A phenylalanine sat on a helix at the heart of this site, with a leucine and two prolines nearby and acidic residues around the rim. It belonged to the target, a TfoX N-terminal domain-containing protein from Planctomycetia. The structures and the shifts in binding described here were all computed, and none was measured.

The target sequence: MPYDADVAALVRPFLEGQSGVEEKRMFGGVVFMLQDHMCVGVWKHWVILRLGAAAAGEALALPTIEECDITGRPMAGWVMLDPDRLDDPAELAAWVELAADFVRTLPPKPAKKKASKSRRTND

The starting design, an 88-residue minibinder: SEEERARRRLDEIERRIRRLRRRYGPNNRALRLLRFILLGYRVQHDRAVRQGKSEEEIREFLERLERELGPEAIQEFIERHEERARRQ

Co-folded model of the target and the binder:
């Protein structure tokens, strides 16, 4: 299996129950969406965090944080961590909350458009 | 209140996990992961209380909590990890 279901079960309770959270299967893993933006992912044994470019750059100075390269190259604004290297559950909670806080700063995604954009011109 | 019932249930589950960790040892990965999962549910509960969630919404939380961290679910979680370790 391309992701560890137990790692997904570990992440899920930190996010579920919040408004706008949706869990999707993507990229051979699981992605937790927040307000239609990708927020936290699980791939293999990794927890993948969208922190944005500034916070990701700062986080990469820490020994427990790795560049996220699941696409074959580093993804700007994303990092990943191995939860087995964390001793304190509160540390994981803080990382997940940091990702959620970043995603909440993003512009709302547009509502899904109807099939015909030009249908409502000049009424 | 359902808020207080949920808090008590979380405390009961924590005590059970603590007992199991003594039995299986401090390095058991399944029990280690269960500590993380439990904290996630505590955060959910704390958030629901702060947001003024209804009694029905907190009852739904309790149902999820029991499905995922009830005694049978915990045992299945542990057994699944022991089976996986033997295969690797």
């Amino acid at each position: 299996m391309p992701y560890d279901a137990d790692v997904a079960a570990l992440v899920r309770p930190f996010l579920e129950g919040q408004s706008g959270v949706e869990e999707k299967r993507m990229f051979g893993g699981v992605v937790f969406m927040l307000q239609d933006h990708m927020c936290v992912g699980v791939w293999k044994h990794w927890v993948i965090l969208r922190l944005g470019a500034a916070a990701a750059g700062e986080a990469l100075a820490l020994p427990t944080i790795e560049e996220c390269d699941i696409t074959g190259r580093p993804m700007a604004g994303w990092v990943m961590l191995d939860p087995d290297r964390l001793d304190d559950p509160a540390e994981l909670a803080a990382w997940v909350e940091l990702a959620a806080d970043f995603v909440r700063t993003l512009p709302p995604k547009p509502a899904k458009k109807k099939a015909s954009k030009s249908r409502r011109t000049n009424d | 209140s359902e808020e207080e019932r949920a808090r008590r249930r979380l405390d009961e589950i924590e005590r059970r996990i603590r007992r199991l960790r003594r039995r299986y040892g401090p390095n058991n990965r399944a029990l280690r992961l269960l500590r993380f999962i439990l904290l996630g549910y505590r955060v959910q509960h704390d958030r629901a209380v702060r947001q003024g969630k209804s009694e029905e919404e907190i009852r739904e939380f309790l149902e999820r909590l029991e499905r995922e961290l009830g005694p049978e679910a915990i045992q299945e979680f542990i057994e699944r990890h022991e089976e996986r370790a033997r295969r690797q």

That phenylalanine was the target's Phe14, and it formed a nonpolar patch with Leu10, Pro13 and Pro89. The target's Asp4, Asp6 and Asp84 lay toward one end, and Glu16 and Gln18 toward the other. The binder laid its second helix along the patch, while its third reached Glu16 and its fourth met Asp4 and Asp6. A script chose the swaps, all in the binder, and each mutant was built on the running best and compared with it.

The first mutant changed phenylalanine 36 to tyrosine and glutamine 44 to leucine. Phe36 had nestled among the target's Leu10, Leu86, Asp88, Pro89 and Leu92, while Gln44 hydrogen-bonded to Glu16 and the backbone of Pro13. Predicted affinity was far lower, and the model could not place the binder reliably. A hydroxyl in greasy surroundings or the loss of the amide's hydrogen bonds could have been responsible.

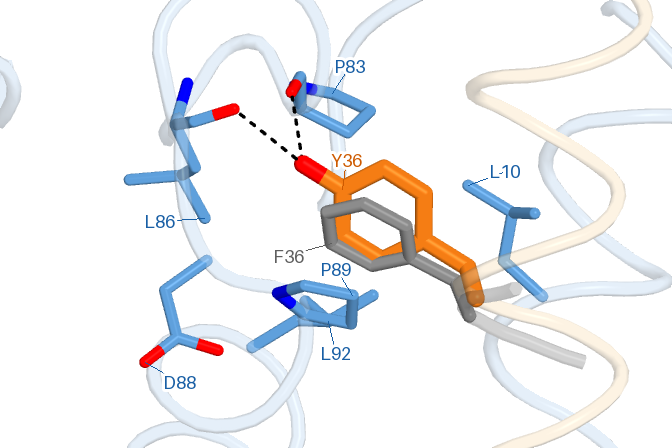
Phenylalanine 36 to tyrosine near the target's Leu10, Leu86 and Pro89, with the old side chain gray, the new one orange and target residues blue. Throughout, dashed lines are the polar contacts of just the one model drawn; the text follows the consensus of the predictions, so the two can differ.

Next came glutamine 44 to arginine, at that same hydrogen-bonding position, with phenylalanine 77 to leucine, replacing a ring that lay against the target's Asp6. By the model, this mutant was much less likely to bind. Arg44 formed a salt bridge with Glu16 but gave up the Pro13 backbone bond, Leu77 only grazed Asp6, and the binder's Arg84 let go of Asp4. The new charge pair apparently could not cover those losses.

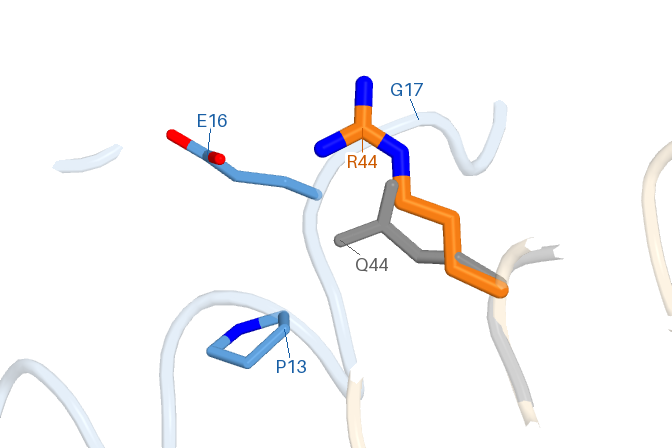
Glutamine 44 to arginine beside the target's Pro13, Glu16 and Gly17.

Glutamine 44 to methionine was paired with histidine 81 to phenylalanine. Both original residues had hydrogen-bonded to the target, His81 through Asp6. The result was a far lower predicted affinity, with no dependable binding pose. Neither replacement could donate a side-chain hydrogen bond, which may explain it.

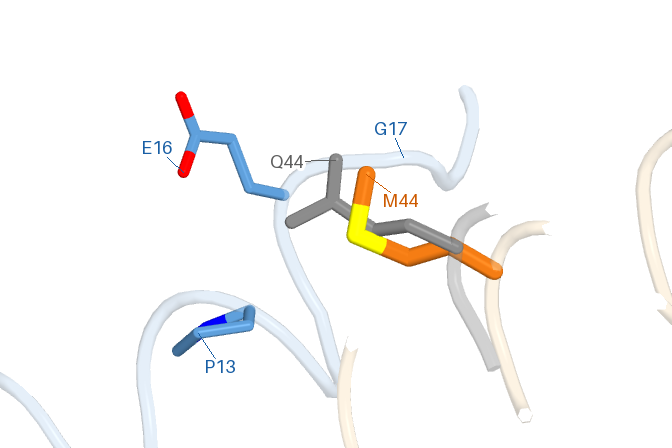
Glutamine 44 to methionine with the target's Pro13, Glu16 and Gly17.

Another mutant took arginine 29 to lysine and arginine 32 to histidine. Both arginines had paired with the target's Asp84; Arg29 also reached Asp4, and Arg32 bonded to the backbone of Pro83, Asp84 and Leu86. The model judged binding much less likely and settled on no clear arrangement. Histidine, short and mostly neutral, probably stood in poorly for arginine, though the lysine may have contributed.

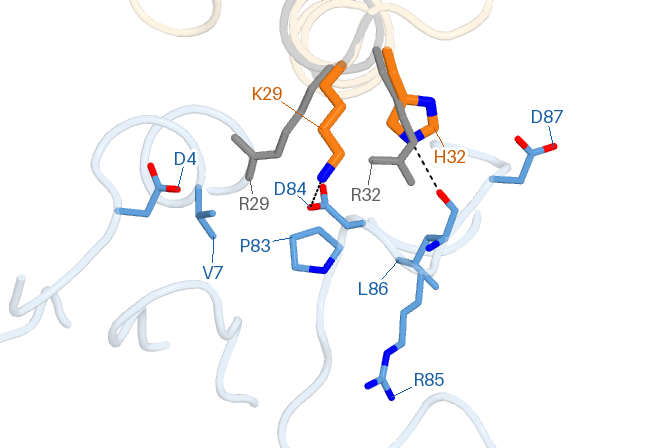
Arginine 29 to lysine and arginine 32 to histidine near the target's Asp4, Pro83, Asp84 and Leu86.

On the fourth helix, the script changed histidine 81 to glutamine and arginine 84 to lysine. His81 had hydrogen-bonded to the target's Asp6, and Arg84 had formed salt bridges with Asp4 and Asp6. Predicted affinity was far higher, and this mutant became the running best. Gln81 and Lys84 preserved those bonds, while the binder's Arg29 lost Asp4 and its Phe36 lost Leu10. A donor and a positive charge suited the aspartates, but the contacts did not explain so large a gain.

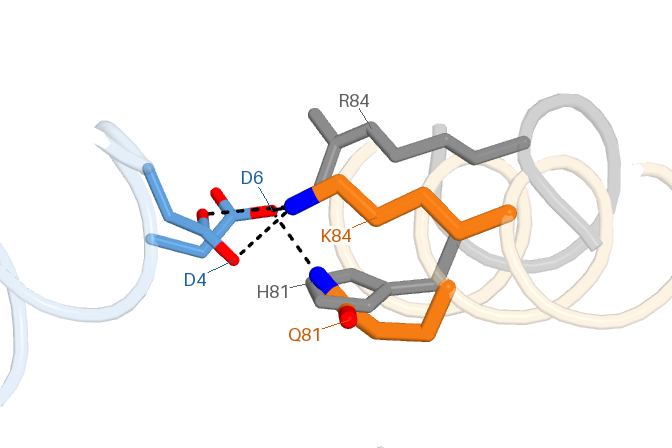
Histidine 81 to glutamine and arginine 84 to lysine facing the target's Asp4 and Asp6.

With Gln81 and Lys84 carried forward, the next swaps were arginine 35 to lysine and phenylalanine 36 to leucine. Both old residues had rested on the target's Pro89. This mutant was much less likely to bind, by the model. Both new residues still met Pro89, and Leu36 picked up Leu10 but left Leu86, Asp88 and Leu92. Thinner packing may have cost something, though the swaps could not be separated.

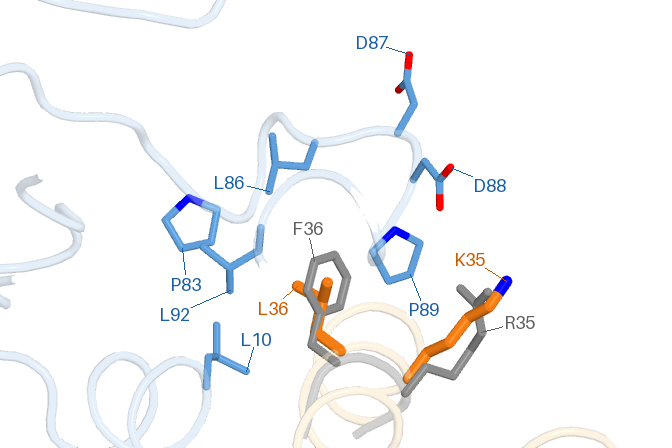
Arginine 35 to lysine and phenylalanine 36 to leucine around the target's Leu10, Leu86, Pro89 and Leu92.

Arginine 29 to serine came with arginine 80 to phenylalanine. The arginines had formed salt bridges with the target's Asp84 and Asp6, respectively. Predicted affinity dropped steeply, and the binder's placement became uncertain. Removing positive charge opposite the acidic rim was the likely cause.

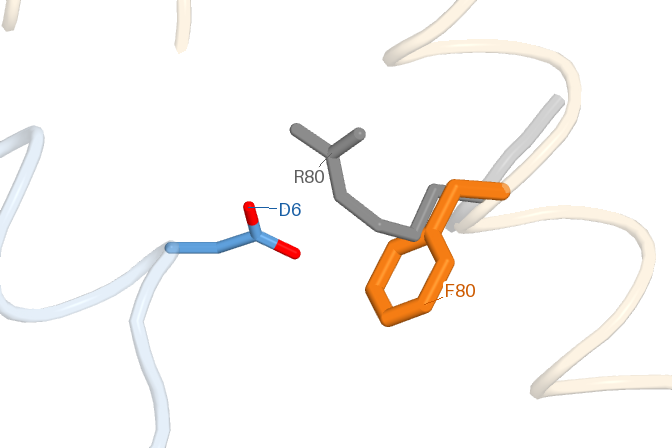
Arginine 80 to phenylalanine by the target's Asp6, with the mutant overlaid on the earlier design's pose.

The script then tried phenylalanine 36 to alanine and glutamine 44 to tyrosine. The ring had packed around the target's Leu86 and Pro89, and the amide had bonded to the Pro13 backbone. Binding became far less likely in the model, which found no convincing pose. Alanine probably left a gap, and tyrosine may have been too long to reproduce the backbone bond.

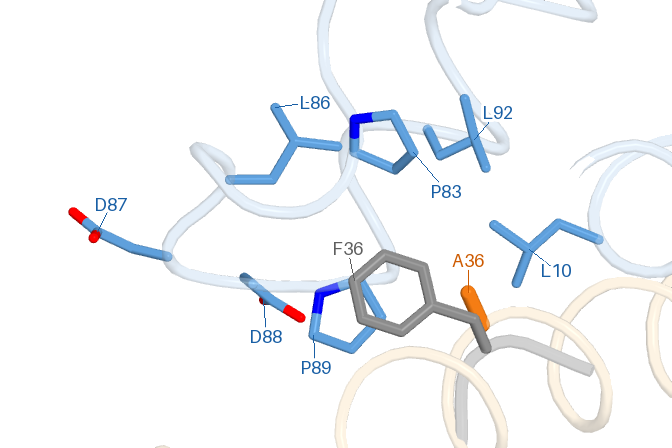
Phenylalanine 36 to alanine among the target's Leu10, Leu86, Pro89 and Leu92.

Glutamine 44 to phenylalanine and arginine 80 to tyrosine put rings where the binder had held the target's Pro13 backbone and Asp6. Predicted affinity came out much lower, without a trustworthy pose. Aromatic bulk seemed a poor exchange for a hydrogen bond and a salt bridge.

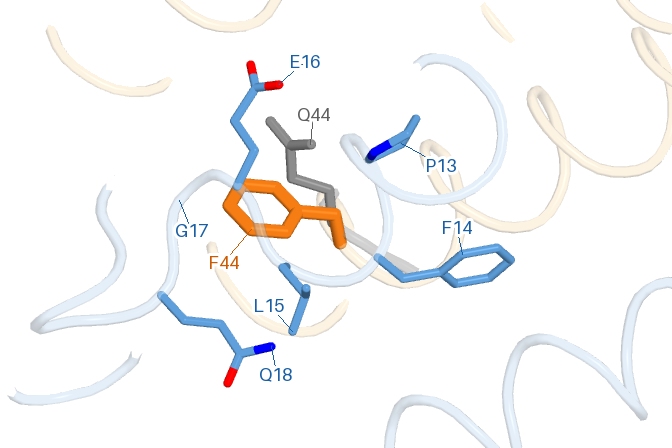
Glutamine 44 to phenylalanine along the target's Pro13 to Gln18, superimposed on the earlier design's pose.

Farther along the second helix, the swaps were valine 43 to phenylalanine and arginine 47 to serine. Val43 had touched the target's Phe14, and Arg47 had leaned on Gln18. The model rated this mutant less likely to bind. Phe43 still met Phe14 but found no new partner, and Ser47 made no lasting contact, probably because it was too short.

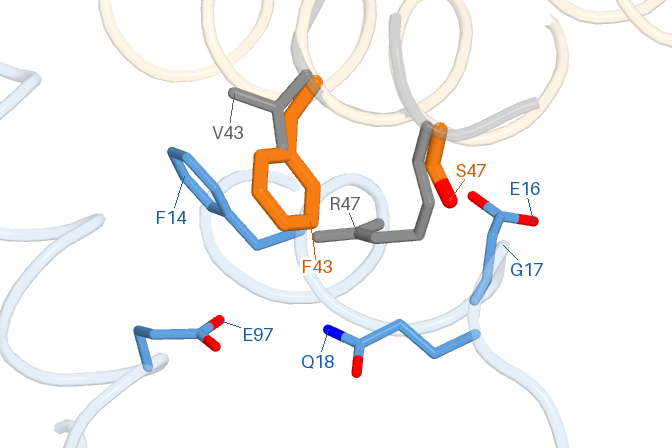
Valine 43 to phenylalanine and arginine 47 to serine near the target's Phe14 and Gln18.

Arginine 80 to asparagine was combined with lysine 84 to leucine. Both old side chains had paired with the target's Asp6, and the lysine also with Asp4. A far lower predicted affinity followed, and the model could not dock the binder with confidence. Neutral replacements presumably left these aspartates short of charged partners.

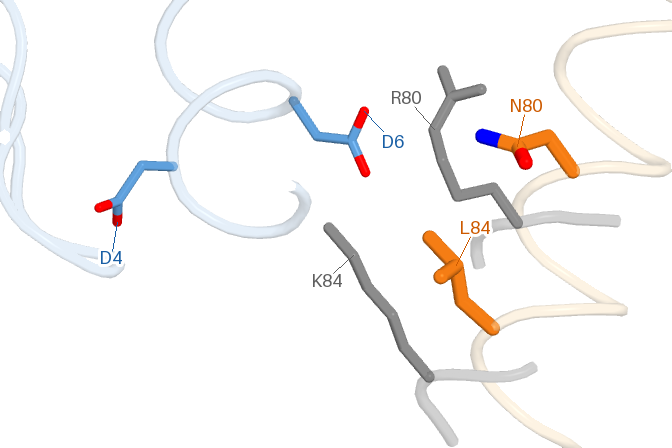
Arginine 80 to asparagine and lysine 84 to leucine opposite the target's Asp4 and Asp6.

The following mutant changed arginine 35 to valine and tyrosine 41 to phenylalanine, at positions resting on the target's Pro89 and Pro13, respectively. It was much less likely to bind, according to the model. Val35 scarcely reached Pro89, while Phe41 stayed on Pro13. The shorter reach may have mattered, as may the missing hydroxyl, although that group had no evident bond to the target.

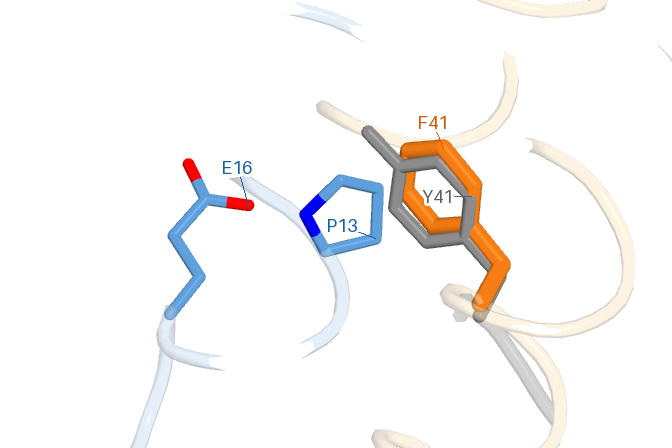
Tyrosine 41 to phenylalanine beside the target's Pro13 and Glu16.

Tyrosine 41 to phenylalanine, over the target's Pro13, appeared again with arginine 47 to glutamate, at the Gln18 contact. Predicted affinity was far lower. Phe41 kept Pro13, but Glu47 left Gln18 and only brushed Gly17. A negative charge near the target's Glu16 and Glu97 could have been repelled, though the swap shared with the previous mutant also remained a suspect.

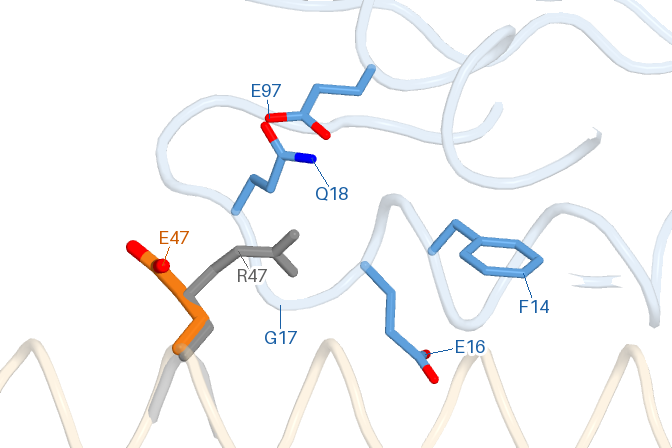
Arginine 47 to glutamate near the target's Glu16, Gly17, Gln18 and Glu97.

Then came arginine 32 to lysine and lysine 84 to glycine. Arg32 had held the target's Asp84 and nearby backbone, while Lys84 had bridged Asp4 and Asp6. The model made binding much less likely. Lys32 bonded to the backbone of Asp84 and Leu86 but formed no salt bridge, and Gly84 had no persistent contact. Lost charge pairs were a plausible reason, and glycine may also have loosened the helix.

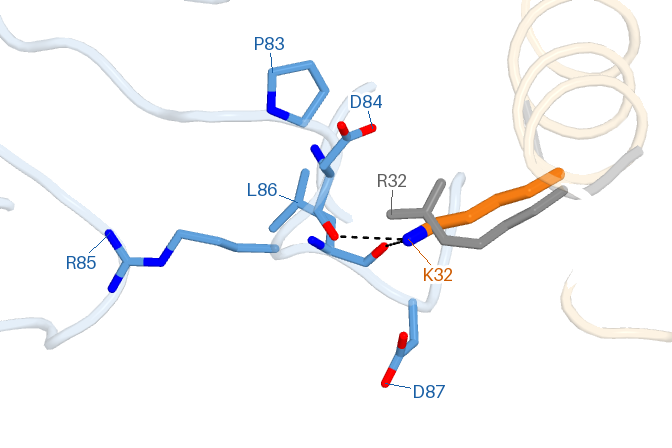
Arginine 32 to lysine along the target's Pro83 to Asp87.

Leucine 33 to arginine arrived with phenylalanine 36 to isoleucine. Leu33 had lain against the target's Leu10, and Phe36 against Leu86, Asp88, Pro89 and Leu92. Predicted affinity was higher, making this the running best. Arg33 kept Leu10 and added salt bridges to Asp4 and Asp84, although the binder's Arg32 lost its own to Asp84. Ile36 settled on Leu10, Phe14 and Pro89. Arginine's greasy stem and charged tip seemed suited to this border between patch and rim, but either swap could have supplied the gain.

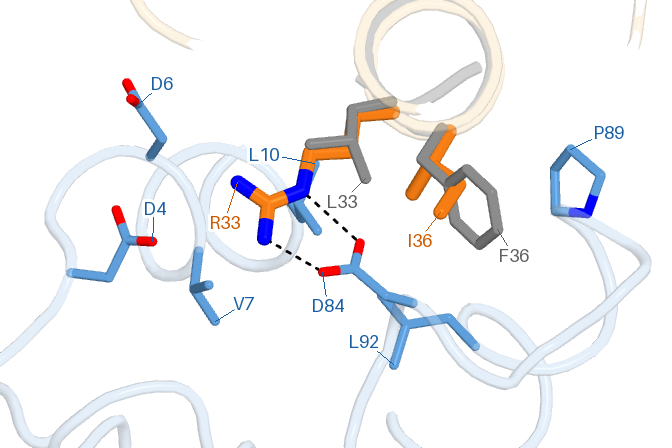
Leucine 33 to arginine and phenylalanine 36 to isoleucine with the target's Asp4, Leu10, Asp84 and Pro89.

Keeping Arg33 and Ile36, the script changed leucine 39 to phenylalanine and arginine 64 to valine. Leu39 had covered the target's Phe14, Pro89 and Ala90, and Arg64 had paired with Glu16. Predicted affinity was essentially unchanged, so the running best stood. Phe39 extended to Ala93, while Val64 hardly met Glu16 and the binder's Gln44 lost its hydrogen bond there. Extra packing may have offset the polar losses.

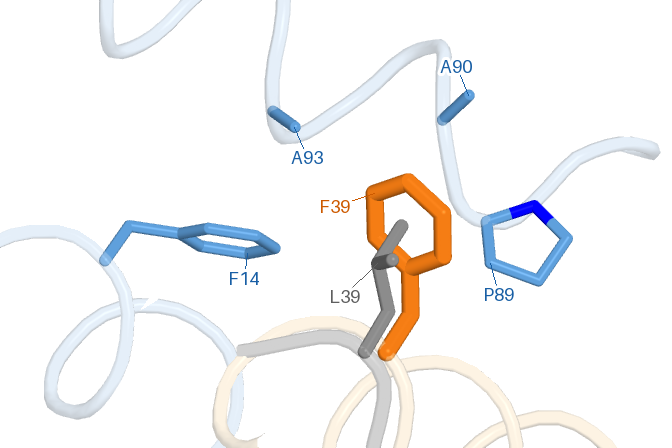
Leucine 39 to phenylalanine against the target's Phe14, Pro89, Ala90 and Ala93.

Arginine 35 to tyrosine and phenylalanine 77 to valine altered the side chains lying on the target's Pro89 and Asp6, respectively. By the model, the mutant was less likely to bind. Tyr35 only skimmed Pro89, Val77 fell away from the target, and the binder's Leu39 lost Pro89, though its Gln44 gained packing on Pro13. Looser coverage of Pro89 and Asp6 probably outweighed that gain.

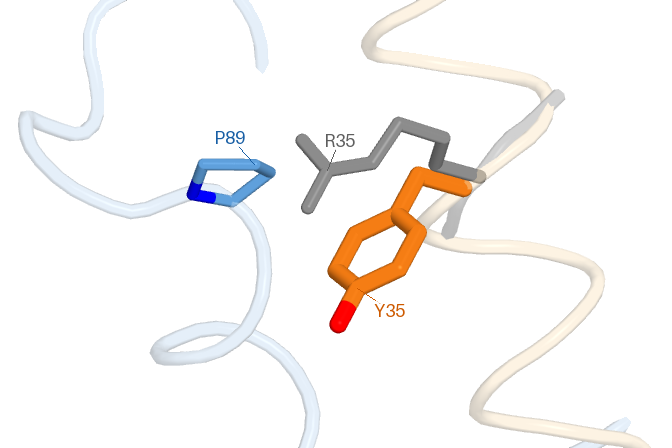
Arginine 35 to tyrosine next to the target's Pro89.

Another pairing was arginine 33 to isoleucine with phenylalanine 77 to aspartate. Arg33 had engaged the target's Asp4, Asp84 and Leu10, and Phe77 had covered Asp6. Predicted affinity fell sharply, leaving no reliable pose. Losing a positive charge while adding a negative one probably worked against the acidic rim.

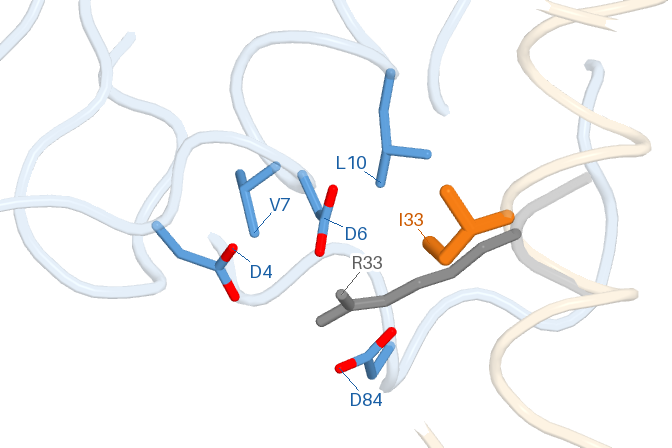
Arginine 33 to isoleucine near the target's Asp4, Leu10 and Asp84, overlaid on the earlier design's pose.

Isoleucine 36 to methionine was tried with glycine 40 to tyrosine. Ile36 had packed against the target's Leu10, Phe14 and Pro89, while Gly40 lay just within reach of Pro13 and Phe14. The model found this mutant far less likely to bind and could not position it confidently. Tyrosine may have crowded a spot where the helices ran close, though methionine was not tested alone.

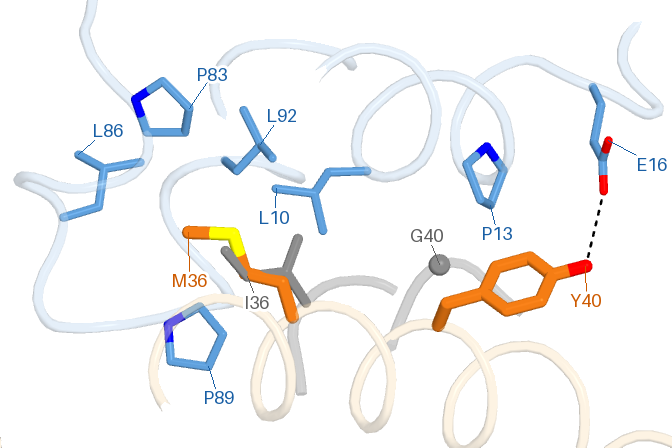
Isoleucine 36 to methionine and glycine 40 to tyrosine near the target's Leu10, Pro13 and Pro89.

The best design overall carried leucine 33 to arginine, phenylalanine 36 to isoleucine, histidine 81 to glutamine and arginine 84 to lysine. Its predicted affinity was far higher than the starting design's, and its interface was modelled with confidence.

Its sequence: SEEERARRRLDEIERRIRRLRRRYGPNNRALRRLRIILLGYRVQHDRAVRQGKSEEEIREFLERLERELGPEAIQEFIERQEEKARRQ

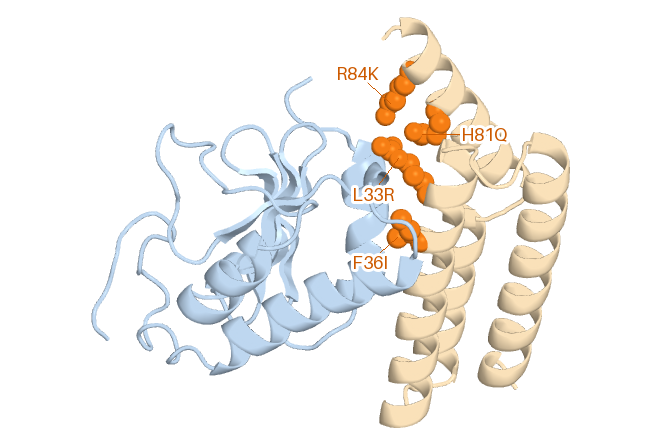
The whole final complex, with the target pale blue, the binder pale orange and side chains that differ from the start as orange spheres.

The predictions favored a nonpolar center flanked by positive charges and hydrogen-bond donors, though swaps always came in pairs, so single-position lessons remained inferences. In the center, the binder's Ile36, Ile37, Leu39, Tyr41 and Val43 covered the target's Leu10, Pro13, Phe14 and Pro89, with Arg35 also resting on Pro89 and a tiny glycine at 40. At the acidic end, the model preferred the binder's Arg29, Arg32 and Arg33 around the target's Asp84, and Phe77, Arg80, Gln81 and Lys84 around Asp6, with Arg33 and Lys84 also reaching Asp4. At the other end, it favored the binder's Gln44 bonding to the Pro13 backbone and Glu16, and a long Arg47 reaching Gln18.

The predictions argued against stripping positive charge from opposite the aspartates, adding acids near the rim, replacing the amide at binder position 44, shrinking 35, 47 or 77, and putting bulk at 40.